Q: What chemical problem does this site on a response regulator from Thalassospira marina pose?

A: Its helices and loops mix greasy side chains with charged ones, so a binder must cover the former without stranding the latter. All structures and outcomes here are computed, not measured, with each effect based on a model's rating of the predicted interface.

Q: The target is: MASATVSGMAGKVLLVEDDMLVGKTVSSGLKAAGFEVTMAYNGLQAVKEFKLRRPDVIIMDVIMPDRGGIETIGDIRMIDATIPIIAVSGGGRTQNMEFLEIAKRCGATEILPKPFQLRALVALIRTVLTS

The starting 94-residue minibinder, our baseline, is: SKEERKELLEEFVDRFNELKAEFEALETLEDKLAQLRAILQILFNLQDMFPGIKIDLDNFEEQIKKAKTVEDAVDALENVEAQYDEQVEKERNQ

A model of the two together, with the target as the first chain:
Amino acid sequence: MASATVSGMAGKVLLVEDDMLVGKTVSSGLKAAGFEVTMAYNGLQAVKEFKLRRPDVIIMDVIMPDRGGIETIGDIRMIDATIPIIAVSGGGRTQNMEFLEIAKRCGATEILPKPFQLRALVALIRTVLTS
Amino acid sequence: SKEERKELLEEFVDRFNELKAEFEALETLEDKLAQLRAILQILFNLQDMFPGIKIDLDNFEEQIKKAKTVEDAVDALENVEAQYDEQVEKERNQ
């Protein structure tokens, strides 16, 4: 209970999202909520950014065109067993819950289905960072 | 800046039109509903960035959940698009 959040130190977020507009606007909203945000647009970039500067939490879109988010969660878990990973589904089929359940089994800490409102994401990030 | 906000608004307009065109090309209810969820995400982000835009997204989301036919999905898009068009035009005139 050091209250690392005592004075607005919200944390470092790695946001992995392949849709540029969604990523830009979610990143903007997270910054407005006090987070430092690094963007990655695919799974390979996500692993690279993770290794360069370990974030406090990862927001991982599990449906991406090149290296899928579930595979990327596995890659990160090979490096770091404990970092919080919030898996979000892409805007794909109604099977989004199946992918999120698989992501949870593969090491995601929490799941958040798309579409989501920014305040739900911010609340979930705060929950995982204070646990 | 005012210029950056106008550019951002037009990015949303371009993205919405792109998603709509993709929706029109999809054939199955399942694929069309998935596309509507992608559209809903963009519209949530639009309202976050432009609080003056007021679209009944709760109703749109409910229509997506209740849709049982392709016609239901098309109707849902047409309904939200009418509100979207009006609200975006209002935002452009500010």

What does L40N/Q41Y in the binder do?

A: Both original residues rest on target P115, and Q41 hydrogen-bonds to the backbone of target F116. The mutant ranks far lower, with no reliable pose. Lost leucine packing or tyrosine's bulk could be responsible.

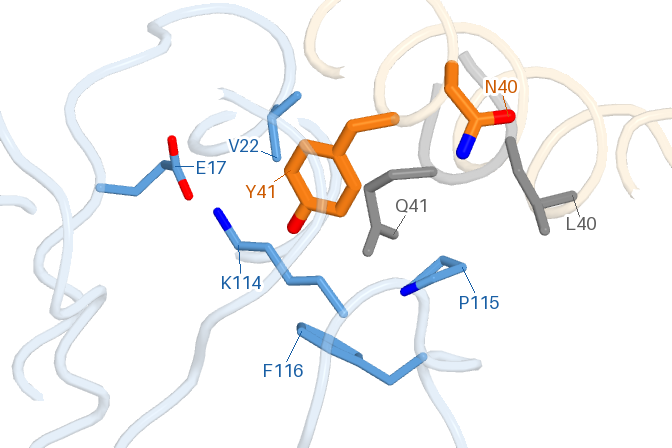
Q41Y and L40N near target K114, P115 and F116, with old side chains gray, new ones orange and target residues blue. Each close-up shows one of several predicted models, with close polar atoms joined by dashes; the text goes by what most predictions agree on, which may be fewer bonds.

Q: And R15N/L40Y?

A: R15 forms a salt bridge with target D19 and lies against target L21, while L40 meets target P115. This is a much poorer predicted binder that the model cannot place confidently. Asparagine lacks arginine's charge and reach, though tyrosine may also fit badly.

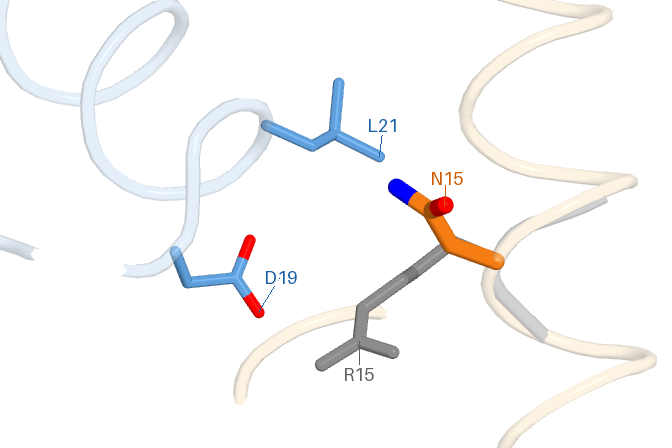
R15N, overlaid on the earlier pose, beside target D19 and L21.

Q: What about L8N/Q41E?

A: L8 grazes target L21, and Q41 makes its backbone hydrogen bond. The mutant underperforms in silico. N8 hydrogen-bonds to target K24, and E41 pairs with target K114 but sits near target E17. That repulsion and the lost backbone bond may outweigh the gains.

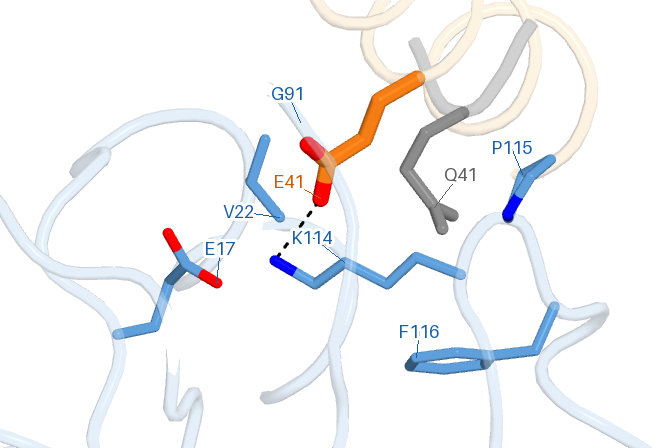
Q41E among target E17, V22, K114 and F116.

Q: How does L40M/N45I fare?

A: L40 touches target P115, and N45 hydrogen-bonds to target T25. The pair is computed to be unfavorable. M40 still meets the proline and I45 contacts target T25 and L118, but binder F44 loses target F116. Perhaps the new packing does not repay the lost hydrogen bond.

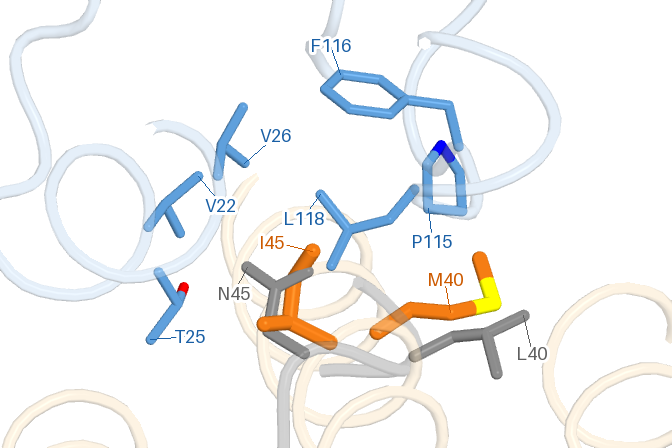
N45I and L40M with target T25, P115 and L118.

Q: What happens with L26A/F44Y?

A: L26, in a binder loop, has no steady target contact, while F44 lies along target P115, F116 and Q117. This mutant outperforms the baseline in silico and replaces it. Y44 keeps target P115 and Q117, and A26 makes no steady contact. Nothing is gained that explains the result, and neither swap can be credited alone.

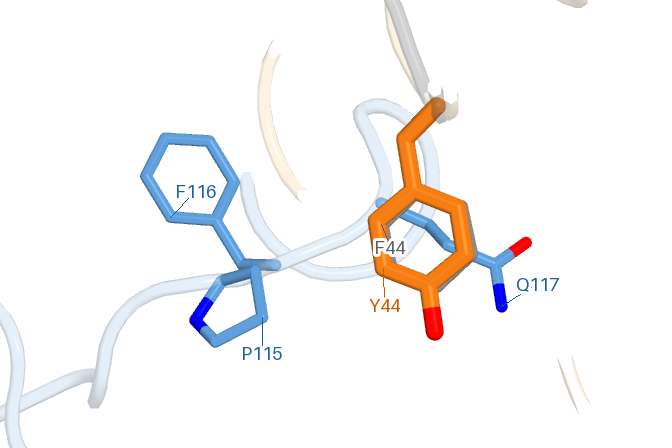
F44Y against target P115, F116 and Q117.

Q: On that baseline, what of R15M/K65E?

A: R15 pairs with target D19, and K65 only brushes target R93. By the model, the mutant is far less likely to bind, and its pose is uncertain. Methionine is long but uncharged, so the missing salt bridge is a plausible cause.

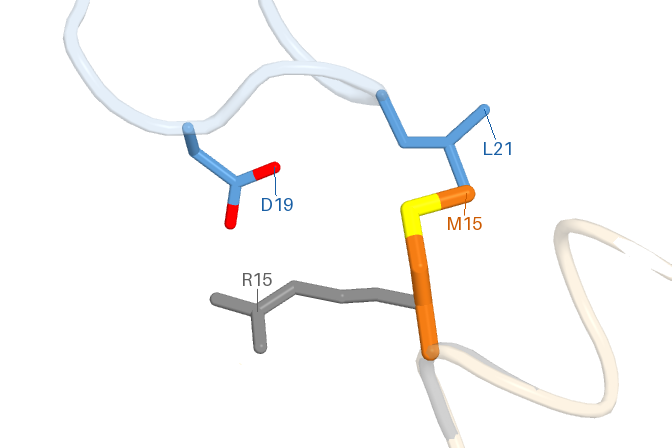
R15M, overlaid on the earlier pose, near target D19 and L21.

Q: And R37E/M49F?

A: R37 touches target P115 and sits near the like charge of target R93, while M49 rests on target T25. The mutant ranks lower. E37 keeps the proline contact and hydrogen-bonds to the backbone of target R93, and F49 adds target S28. These look like gains, so the contacts leave the drop unexplained.

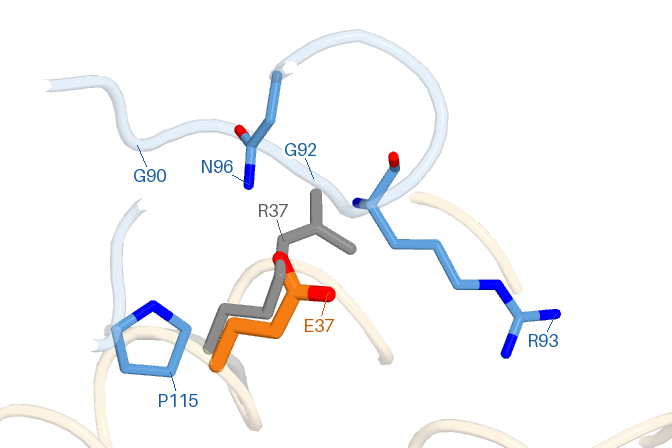
R37E beside target G92, R93 and P115.

Q: How about R15F/R37I?

A: These arginines face target D19 and L21, and target R93 and P115, respectively. Replacing both is computed to be strongly unfavorable, and no dependable pose emerges. A ring cannot supply a salt bridge, which again suggests that position 15 needs its charge, although R37I may contribute.

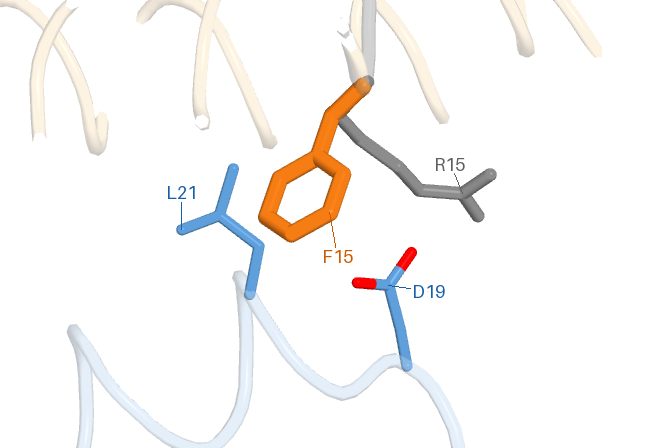
R15F, overlaid on the earlier pose, with target D19 and L21.

Q: What does F12Q/L40F do?

A: F12 covers target L21 and T25, and L40 sits on target P115. The mutant underperforms badly in silico, with no trustworthy placement. Glutamine probably covers a greasy patch poorly, and phenylalanine may crowd the proline.

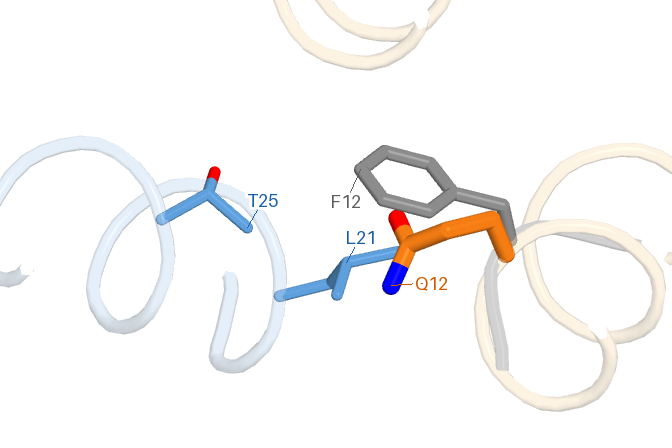
F12Q, overlaid on the earlier pose, by target L21 and T25.

Q: And E11K/L33P?

A: E11 forms a salt bridge with target K24, and L33 skims target R93. The result is a poorer predicted binder. K11 now faces a like charge, P33 has no steady contact, and binder N45 loses its hydrogen bond to target T25. Repulsion is a likely cost, and proline may also disturb the binder's second helix.

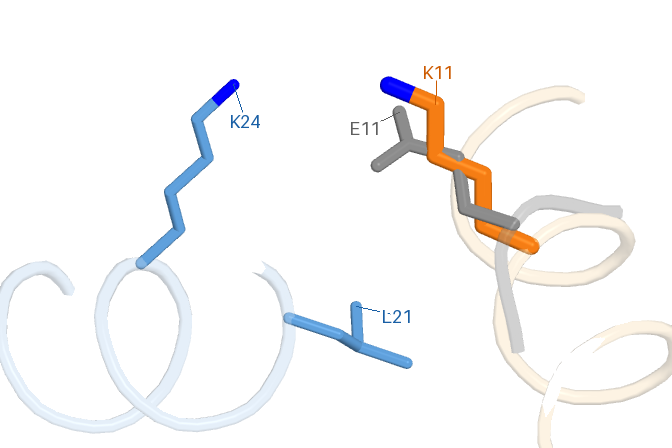
E11K near target L21 and K24.

Q: What about F12Y/Q41V?

A: F12 lies on target L21 and T25, while Q41 touches target V22 and P115 and bonds to the F116 backbone. This mutant ranks far below the baseline and lacks a credible pose. Valine's side chain cannot hydrogen-bond, and tyrosine's hydroxyl may be awkward to bury.

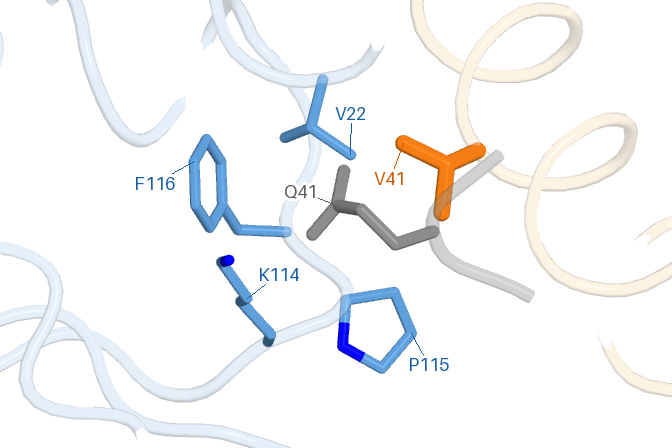
Q41V with target V22, P115 and F116.

Q: How does L40F/Y44S turn out?

A: Both original residues contact target P115, and Y44 also reaches target Q117. The model finds binding much less likely and settles on no convincing arrangement. Serine removes a broad ring and phenylalanine adds bulk, so the fit around the proline may be spoiled from either side.

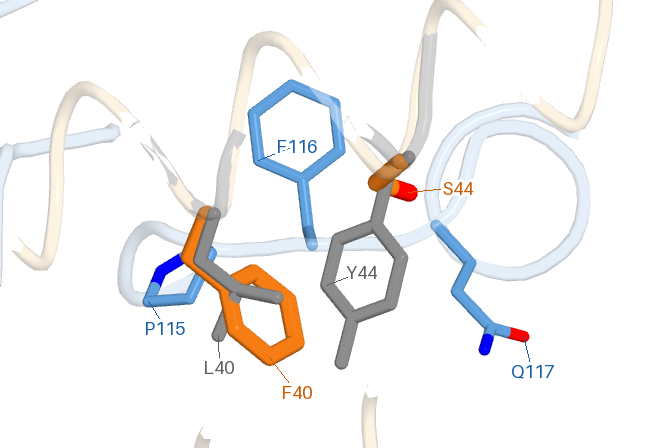
Y44S and L40F around target P115, F116 and Q117.

Q: What happens with N45F/N79D?

A: N45 hydrogen-bonds to target T25, and N79 has no lasting target contact. The mutant is a far better predicted binder and becomes the baseline. F45 nestles among target V22, T25, V26, F116 and L118, while D79 stays out of contact. Binder D48 gains packing and a backbone hydrogen bond at target L118, and binder M49 reaches target S28. Filling this largely hydrophobic pocket is the likely reason, though the swaps are not separated.

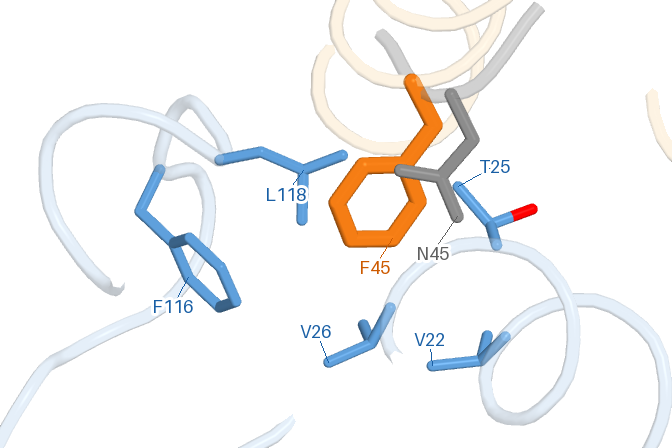
N45F amid target V22, T25, V26, F116 and L118.

Q: From there, what of F45L/V70N?

A: F45 occupies that pocket, and V70 makes no steady target contact. The mutant underperforms the new baseline in silico. L45 keeps most of the ring's neighbors but misses target F116, binder M49 loses target S28, and N70 gains nothing. Leucine, like isoleucine earlier, may be too small, although V70N could affect the binder's fold.

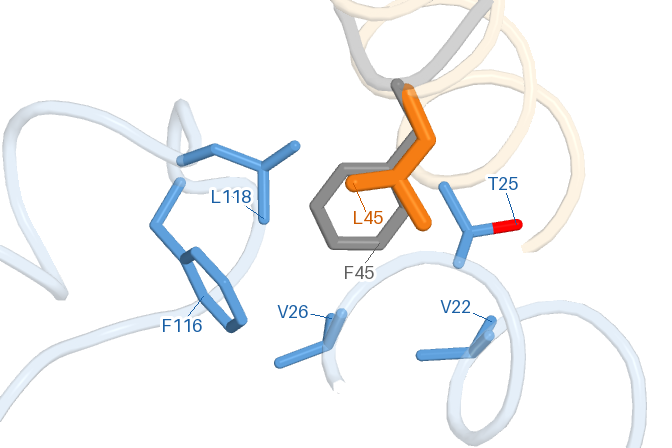
F45L with target V22, T25, V26, F116 and L118.

Q: And Q35E/E71Q?

A: Neither original residue touches the target consistently. The mutant ranks about level, so the baseline stays. E35 just grazes target R93 and Q71 remains uninvolved, probably too peripheral to matter.

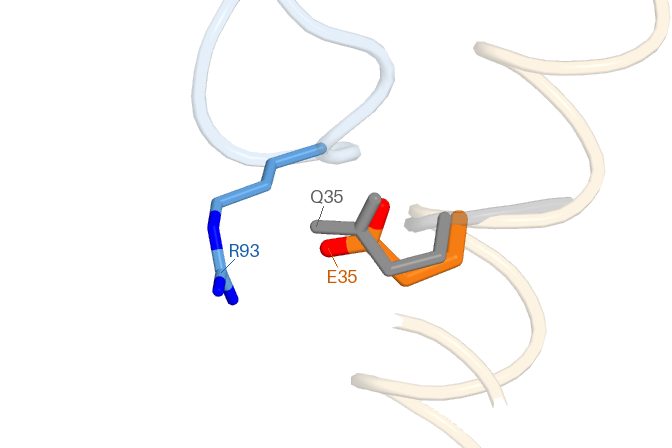
Q35E near target R93.

Q: What does E30M/Q41W do?

A: In this baseline E30 forms a salt bridge with target R93, and Q41 touches target K114 and P115 while bonding to the F116 backbone. The pair is computed to be highly unfavorable. W41 keeps that bond and adds packing on target V22 and F116, but M30 loses the arginine. The broken salt bridge or tryptophan's bulk may be the cost.

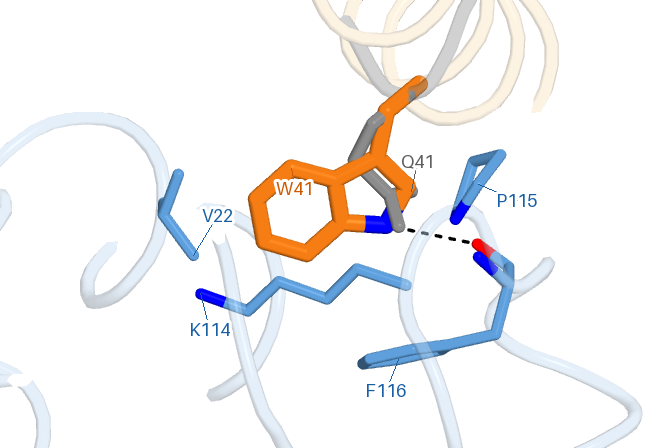
Q41W among target V22, K114, P115 and F116.

Q: Which design comes out best?

A: The one carrying L26A/F44Y/N45F/N79D, which ranks far above the start and has a confidently predicted interface: SKEERKELLEEFVDRFNELKAEFEAAETLEDKLAQLRAILQILYFLQDMFPGIKIDLDNFEEQIKKAKTVEDAVDALEDVEAQYDEQVEKERNQ

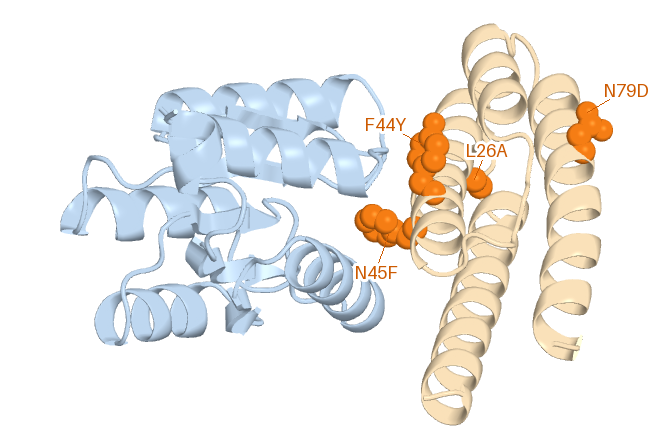
The final complex, with the target pale blue, the binder pale orange and side chains that differ from the start as orange spheres.

Q: So what does this target want from a binder?

A: The predictions favor a large aromatic at binder position 45, in the pocket lined by target V22, V26, F116 and L118, with D48 and M49 alongside. They favor L40 and a ring at 44 over target P115, Q41 bonding to the target F116 backbone, and F12 over target L21 and T25. Around these, binder E11, R15 and E30 complement target K24, D19 and R93.

Because swaps come in pairs, individual blame is tentative. Still, the predictions argue against removing or reversing those charges, replacing Q41, putting aromatics or asparagine at 40, adding polarity at 12, and shrinking the rings at 44 and 45.